Fitting a small helical binder to a MarR regulator

How do you cover a protein surface that mixes oily side chains with polar and charged ones? Burying the first kind is usually favorable, while the second kind needs new partners to replace the water it loses. A mostly helical site on a MarR family transcriptional regulator poses this problem for a 70-residue minibinder. All structures and binding changes here are computed predictions, not measurements.

The target: MSSVHHEPDPHETAPSRGTEAASHPRDAFRSAPGFELLFLLQKFTTEADRYAETVRRKHGLARNDVHALNAVMEAERQGETTTPGALRERLVLSSAAMTTVIDRLEASGHLERRHSSEDRRQIEVTPTPSARETGREMFDPMVRHMLPVLADYTPQQLEFLAGIMNRLTQAIAEAREELQRS

The starting binder: DLGDYSWLFLESPIGILYFIIYLAALMSKDPEVQKLFREFLKKASKAKNDDEMNKAFSEYLEKKKKYRSS

Modelled complex:
């Protein structure tokens, strides 16, 4: 007797509504208003990452250039000095890689090498005014497009949204930590 | 000043979010809110990981809430 003949598979003859109404968890998730927000946040994260990559490339910067400039700017805000050795250790780079980063940033006018006033044998690296100007330029388009959006909301509304974002971020971190403990 | 912290904001997608919140703090034109946010930025620039960053931001939100309720 041919298995092709005629006996329908009970699963195959289930109402098509039953398949959609099987309440796939993803379907219930997509219909809840709060969960729509989570999908929009994914889109926001993607756009934020693309913005950072685009602006970095437009200014001819490697990822380690940005890390180095951030580290040197932090030290300056704290009244501290930065040496190539300290920077290399912080960024976990080889000597050759760190020299390449510093050379590139000096050539572009974002860093300077100077002799330490406390120990003239030591070389310090400091950010230039050009580094601050470039930092402002990197975010000029974001300011122009974001300020009108933010202006439509009260401070209370913006505070509420910031609070939600913080709680969601904490929930994700807790979920990640649970996985790491298992 | 934006130029002082822009390089911090570029290190991750969450940094862009903090930049947007920085813009909102500037728009408030409330010196105390701006002071509290600058304190957050100082802690955030020293943060070793995202957990320390998030803690610093949570502290900012709590201090702002207390200020607004007093």
């Amino acid at each position: 007797m041919s298995s092709v003949h005629h006996e329908p598979d009970p699963h195959e003859t289930a109402p098509s509504r039953g398949t959609e109404a099987a309440s796939h968890p993803r379907d219930a998730f997509r219909s809840a208003p709060g969960f729509e927000l989570l999908f929009l946040l994914q889109k926001f994260t993607t756009e934020a990452d693309r913005y950072a990559e685009t602006v970095r490339r437009k200014h001819g910067l490697a990822r380690n250039d940005v890390h180095a400039l951030n580290a040197v700017m932090e030290a300056e805000r704290q009244g501290e000095t930065t040496t190539p050795g300290a920077l290399r250790e912080r960024l976990v780079l080889s000597s050759a890689a760190m020299t390449t980063v510093i050379d590139r940033l000096e050539a572009s006018g974002h860093l300077e090498r100077r002799h330490s006033s406390e120990d003239r044998r030591q070389i310090e690296v400091t950010p230039t005014p050009s580094a601050r100007e470039t930092g402002r330029e990197m975010f000029d388009p974001m300011v122009r497009h974001m300020l009108p959006v933010l202006a439509d909301y009260t401070p209370q509304q913006l505070e509420f949204l910031a609070g939600i974002m913080n709680r969601l971020t904490q929930a994700i971190a807790e979920a990640r930590e649970e996985l790491q403990r298992s | 000043d934006l130029g002082d912290y822009s390089w911090l904001f570029l290190e991750s997608p969450i940094g862009i979010l903090y930049f947007i919140i920085y813009l909102a703090a500037l728009m408030s034109k409330d010196p105390e809110v701006q002071k509290l946010f600058r304190e957050f930025l100082k802690k955030a620039s020293k943060a070793k990981n995202d957990d320390e960053m998030n803690k610093a931001f949570s502290e900012y939100l709590e201090k702002k809430k207390k200020y607004r309720s007093s």

Each variant is built on the template, meaning the best design so far. Substitutions are always in the binder.

Suppose someone swaps in p.Leu2Phe and p.Ile20Val. Leu2, in the binder's first helix, rests against target Arg136, while Ile20, in the second, meets target Phe44, Met146 and Leu150. Is that an upgrade? No, a predicted downgrade, with no reliable bound structure. Valine may be too short for that oily patch, though either substitution could be responsible.

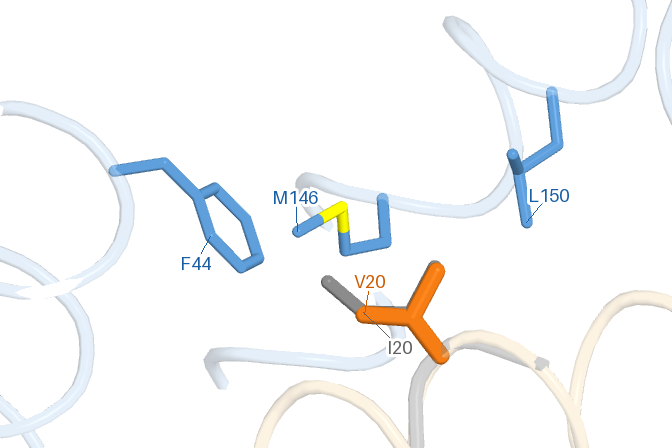
The p.Ile20Val site beside target Phe44, Met146 and Leu150, with the old side chain gray, the new one orange and the target blue. In every panel, a dashed line is a polar contact in that particular model; the description keeps to bonds found in a majority of the models.

Binder Leu8 touches target Asn70 and hydrogen-bonds to it through the backbone, and binder Ile16 lies against target Ala48 and Phe139. Would p.Leu8Gln with p.Ile16Met improve on the template? No, the prediction is a setback, and the binder's placement is uncertain. Added polarity or methionine's flexibility could loosen the fit.

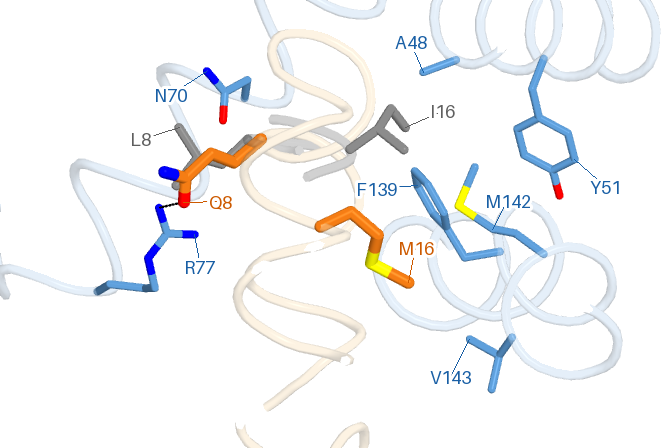
The p.Ile16Met and p.Leu8Gln sites with target Ala48, Asn70 and Phe139.

Is a variant with p.Ile20Thr and p.Leu23Gln a stronger binder? Leu23 sits one turn from Ile20 and extends its nonpolar contact across target Val143, Met146 and Leu147. No, it is predicted to be weaker, with no dependable docking. Both replacements are polar and probably costly to bury here.

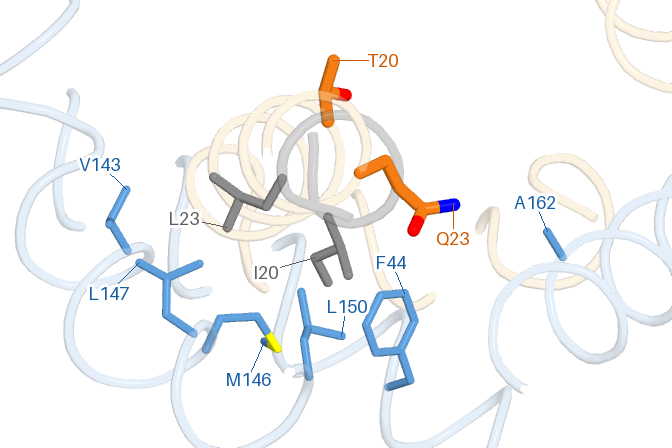
The p.Ile20Thr and p.Leu23Gln substitutions, overlaid on the template's pose, near target Phe44, Val143 and Met146.

Binder Trp7 nestles among target Leu61, Val66, Leu69, Asn70, Met73, Thr134, Gly135 and Met138, hydrogen-bonding to the backbone of Ala131. Binder Ser58, in the fourth helix, hydrogen-bonds to target Asn166 and Gln170, and Leu2 still meets target Arg136. Would p.Leu2Tyr, p.Trp7Gln and p.Ser58Leu be an upgrade? No, a large computed downgrade, leaving the complex unresolved. Losing the pocket-filling tryptophan ring is the likeliest cause, though it is not tested alone.

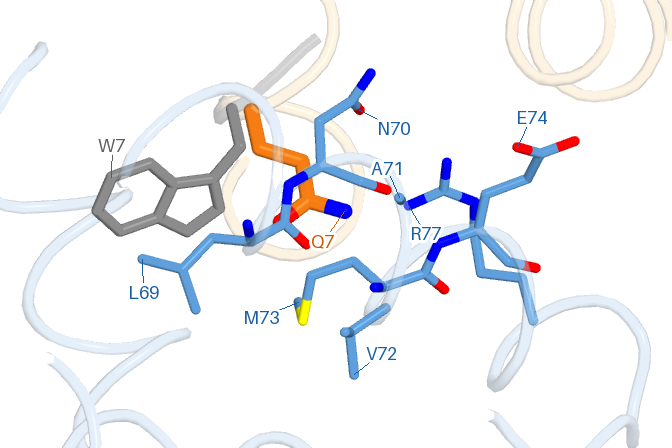
The p.Trp7Gln substitution, overlaid on the template's pose, near target Leu69, Asn70 and Met73.

Would pairing p.Leu23Gln with p.Lys64Phe bring an improvement? Leu23 covers the patch around target Met146, and Lys64, in the fourth helix, leans on target Glu159. No, this is a major predicted setback, without a trustworthy placement. Both changes look mismatched, putting an amide by oily groups and an oily ring by an acid.

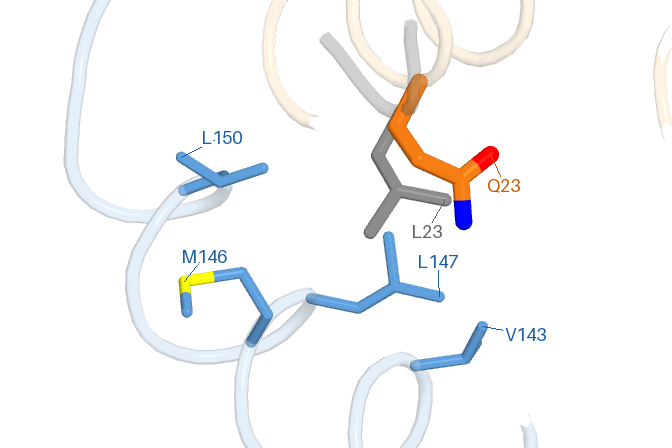
The p.Leu23Gln substitution, overlaid on the template's pose, near target Val143, Met146 and Leu147.

Binder Ser6 lies against target Gly135 and Phe139, while Lys42, in the binder's third helix, has no lasting partner. Does p.Ser6Ala with p.Lys42Glu bind more strongly? Yes, it is modelled as stronger and becomes the template. Ala6 keeps the same neighbors, and Glu42 makes no steady contact. Binder Leu2 now reaches target Phe139, and binder Ser45 reaches target Glu74. Removing a hydroxyl from a tight, nonpolar spot may help.

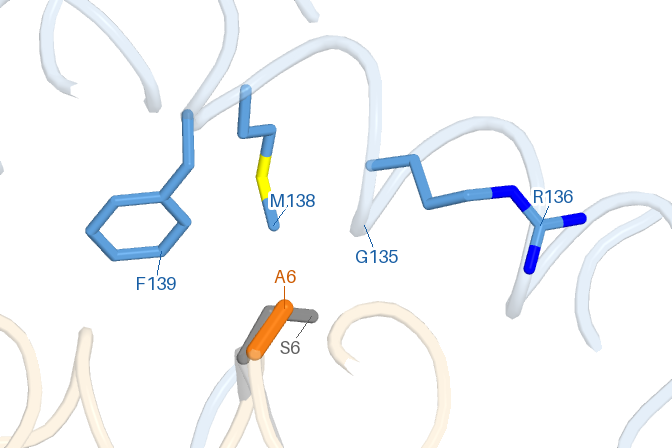
The p.Ser6Ala site with target Gly135 and Phe139.

Suppose we add p.Glu11Ala, p.Gln34Leu and p.Lys46Arg. Glu11 hydrogen-bonds to target His67 and Asn70, Gln34 has no regular contact, and Lys46 touches target Gln78 and makes a backbone hydrogen bond with Glu74. Is this an upgrade? Yes, a predicted upgrade, and all three carry forward. Ala11 still touches target Asn70, and Leu34 remains unengaged. Binder Arg46 and Glu42 form salt bridges with target Glu80 and Arg77, respectively. These may outweigh the lost hydrogen bonds and some lost packing at binder Pro13 and Ile20.

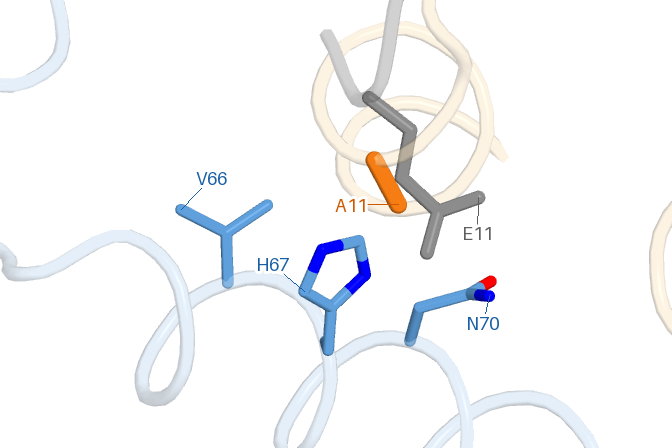
The p.Glu11Ala site with target Val66, His67 and Asn70.

In the first helix, Gly3 only grazes target Met73, Arg132 and Arg136, and Leu8 rests on target Asn70. Would p.Gly3Ser with p.Leu8Phe improve the template? Yes, it is a computed improvement, and both stay. Ser3 settles against target Arg132, and Phe8 makes a backbone hydrogen bond to target Asn70. The helix may seat better, although some contacts disappear, including binder Glu42's salt bridge.

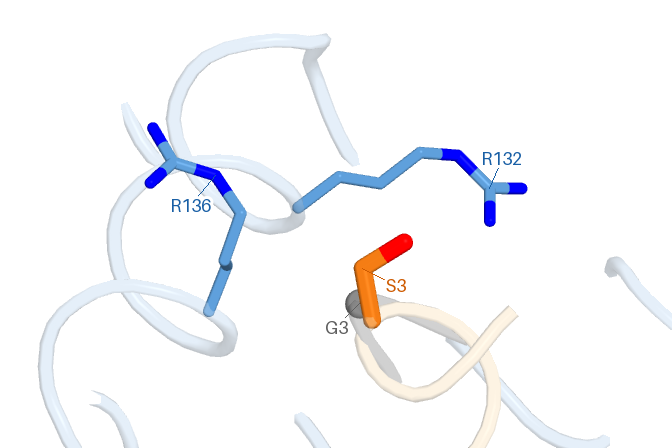
The p.Gly3Ser site with target Arg132 and Arg136.

Is the binder stronger with p.Phe19Gln, p.Arg46Phe and p.Phe57Leu? Phe19, in the second helix, presses against target Phe139, Met142 and Val143. By now Arg46 only brushes target Glu74 and Gln78, and binder Phe57 has no stable contact. No, predicted binding is far weaker, with no clear arrangement. Trading the well-packed Phe19 ring for an amide is the leading suspect.

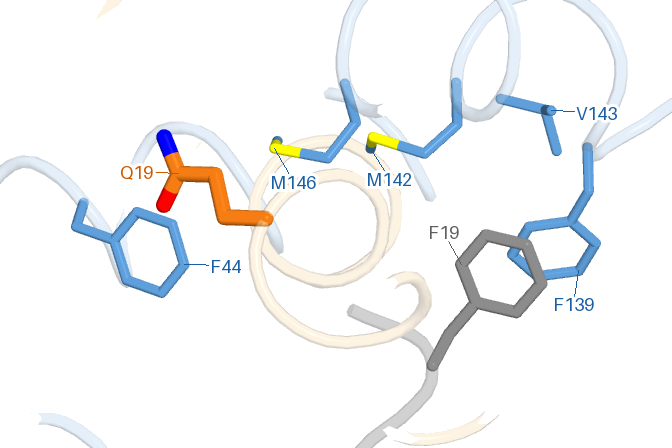
The p.Phe19Gln substitution, overlaid on the template's pose, near target Phe139, Met142 and Val143.

Imagine swapping in p.Phe8Gln, p.Ile20Trp and p.Leu23Ile. Phe8 bonds to target Asn70, Ile20 meets target Phe44 and Met146, and Leu23 meets target Val143, Met146 and Leu147. Would that be an upgrade? No, a steep predicted downgrade, with no credible docking. Positions 20 and 23 stay hydrophobic, so size or shape may be at fault, though Gln8 could also contribute.

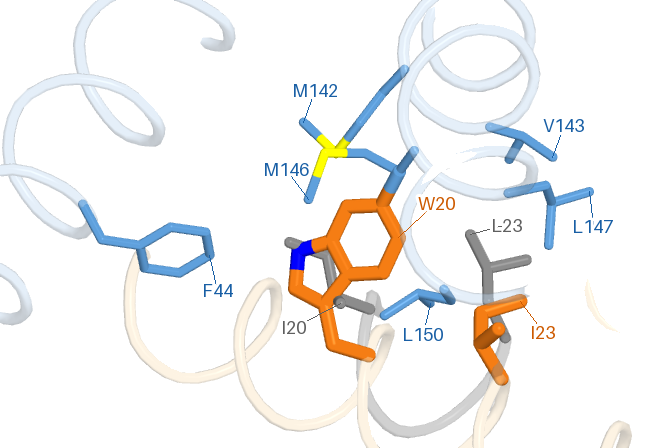
The p.Ile20Trp and p.Leu23Ile sites with target Phe44, Met146 and Leu147.

Binder Leu17, in the second helix, touches target Phe44, while binder Phe57 remains without a partner. Would p.Leu17Tyr with p.Phe57Leu improve matters? No, it is a modelled setback. Tyr17 still touches target Phe44 and Leu57 gains nothing, so the contacts do not explain the loss.

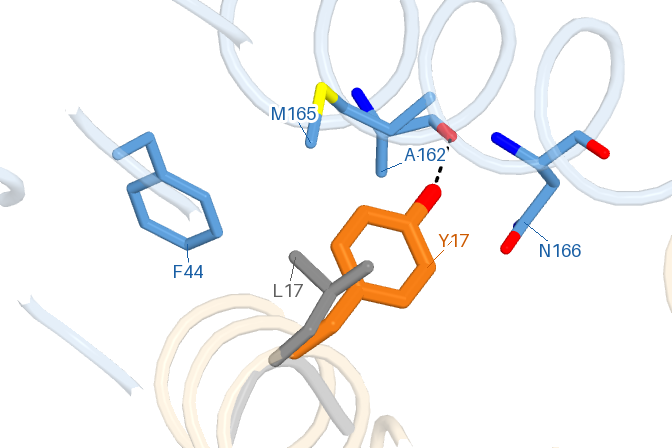
The p.Leu17Tyr site with target Phe44, Met165 and Asn166.

Does p.Ile14Gln with p.Leu17Ile make a stronger binder? Ile14 lies in a loop without consistent target contact, and Leu17 again starts against target Phe44. Yes, it is predicted to be stronger and becomes the template. Ile17 keeps target Phe44 and adds Thr45, while Gln14 stays unengaged and binder Ser3 and Leu61 lose some packing. Isoleucine's branching may fit better, or the loop may prefer a polar residue.

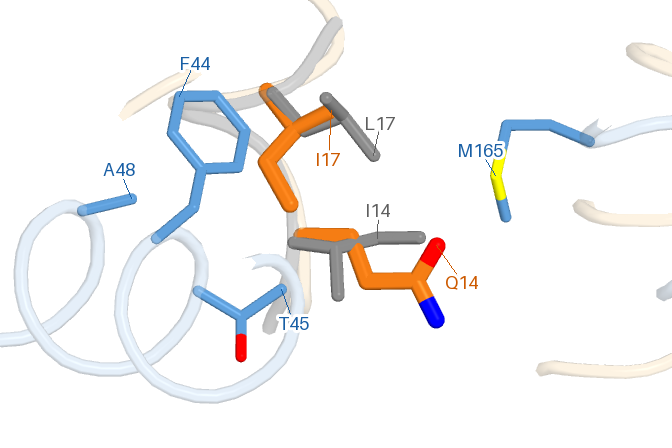
The p.Leu17Ile and p.Ile14Gln sites with target Phe44, Thr45 and Ala48.

Suppose the substitutions are p.Phe19Leu and p.Lys64Tyr. Phe19 spans target Phe139, Met142 and Val143, and Lys64 now forms a salt bridge with target Glu159. Is that an upgrade? No, a large computed downgrade. Leu19 retains only target Phe139, and Tyr64 merely skims target Glu159. New packing by binder Leu61 and Arg68 apparently cannot offset the lost ring and charge pair.

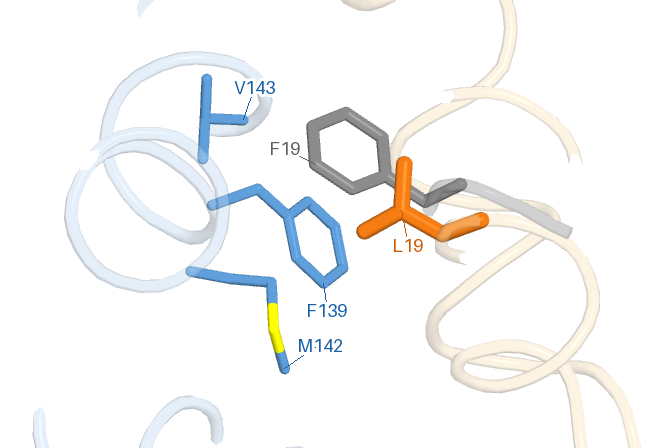
The p.Phe19Leu site with target Phe139, Met142 and Val143.

Binder Ala6 sits against target Gly135 and Phe139, and binder Arg68, in the fourth helix, hardly reaches target Glu159. Would p.Ala6Gly with p.Arg68Asn be an improvement? No, the prediction is a lateral move, and the template stands. Gly6 makes only faint contact, but Asn68 hydrogen-bonds to target Glu159 and binder Ile16 picks up target Tyr51. The gains and losses may cancel.

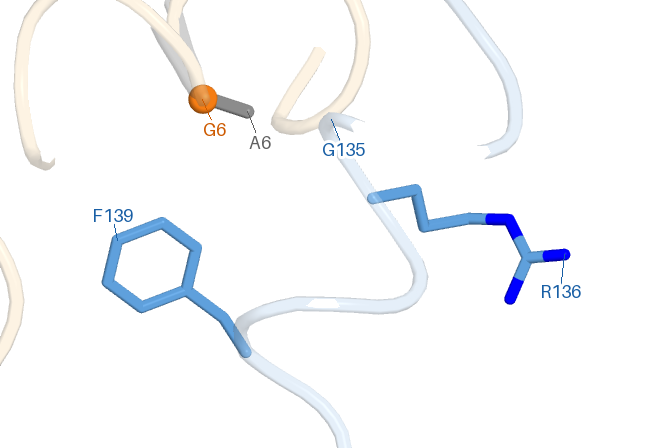
The p.Ala6Gly site with target Gly135, Arg136 and Phe139.

Is a variant carrying p.Ser3Gly, p.Ile20Met and p.Lys64Glu stronger? Ser3 now just brushes target Met73, Arg132 and Arg136, Ile20 meets target Phe44, Met142 and Met146, and Lys64 pairs with target Glu159. No, it is expected to be weaker. Gly3 and Met20 keep those contacts and Leu2 regains target Arg136, but Glu64 loses the salt bridge. Placing one acid near another is a plausible cause.

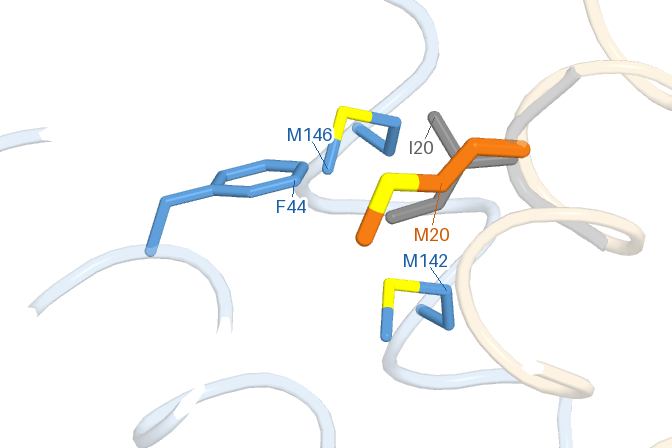
The p.Ile20Met site with target Phe44, Met142 and Met146.

Binder Tyr5 leans on target Arg77, and binder Phe19 covers target Phe139, Met142 and Val143. Would swapping in p.Tyr5Asn and p.Phe19Val be an upgrade? No, a severe predicted downgrade, with the bound position in doubt. Both substitutions replace rings with short side chains, probably leaving gaps.

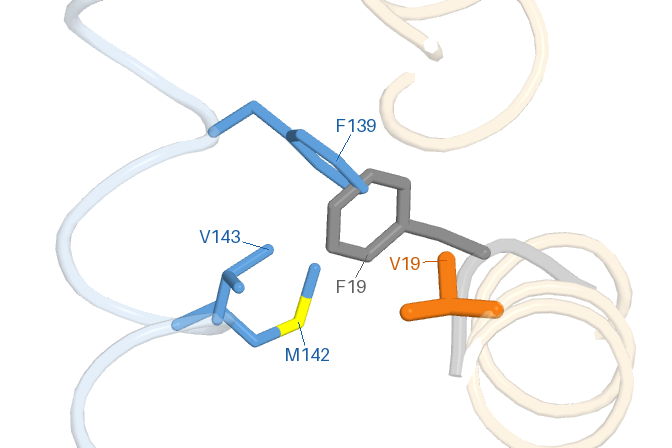
The p.Phe19Val site with target Phe139, Met142 and Val143.

The best design, predicted to bind far better than the start, carries p.Gly3Ser, p.Ser6Ala, p.Leu8Phe, p.Glu11Ala, p.Ile14Gln, p.Leu17Ile, p.Gln34Leu, p.Lys42Glu and p.Lys46Arg. Its interface is modelled with confidence.

Its sequence: DLSDYAWFFLASPQGIIYFIIYLAALMSKDPEVLKLFREFLEKASRAKNDDEMNKAFSEYLEKKKKYRSS

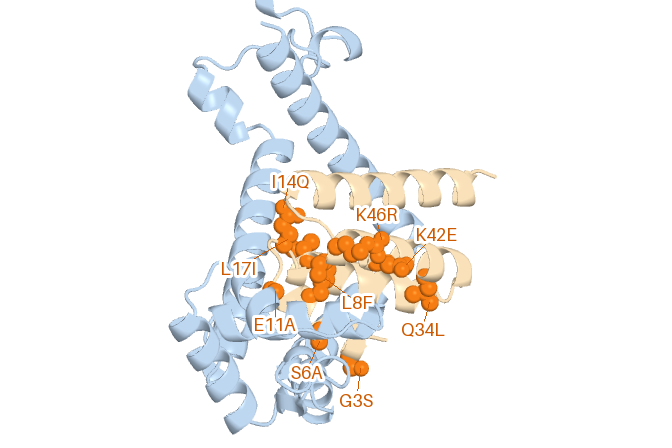
The final complex, with the target pale blue, the binder pale orange and side chains that differ from the start as orange spheres.

So what does this target want? Every variant combines substitutions, so lessons about single positions are inferences. The predictions favor a largely hydrophobic face on the binder's first two helices. In the first, Trp7 fills a pocket and hydrogen-bonds to the target backbone, while Phe9, Leu10 and a small residue at position 6, such as alanine, gather around target Phe139. In the second, they favor an aromatic ring at 19, isoleucine at 16, 17 and 20, and leucine at 23, with Met27 extending the strip. At the edges, binder Asp4 pairs with target Arg132, and binder Lys64 with target Glu159.

The same predictions argue against polar replacements at binder positions 7, 19, 20 and 23, and against removing the positive charge at 64. Oiliness alone does not seem sufficient either: avoid shrinking Phe19 or resizing Ile20, even with another hydrophobic side chain.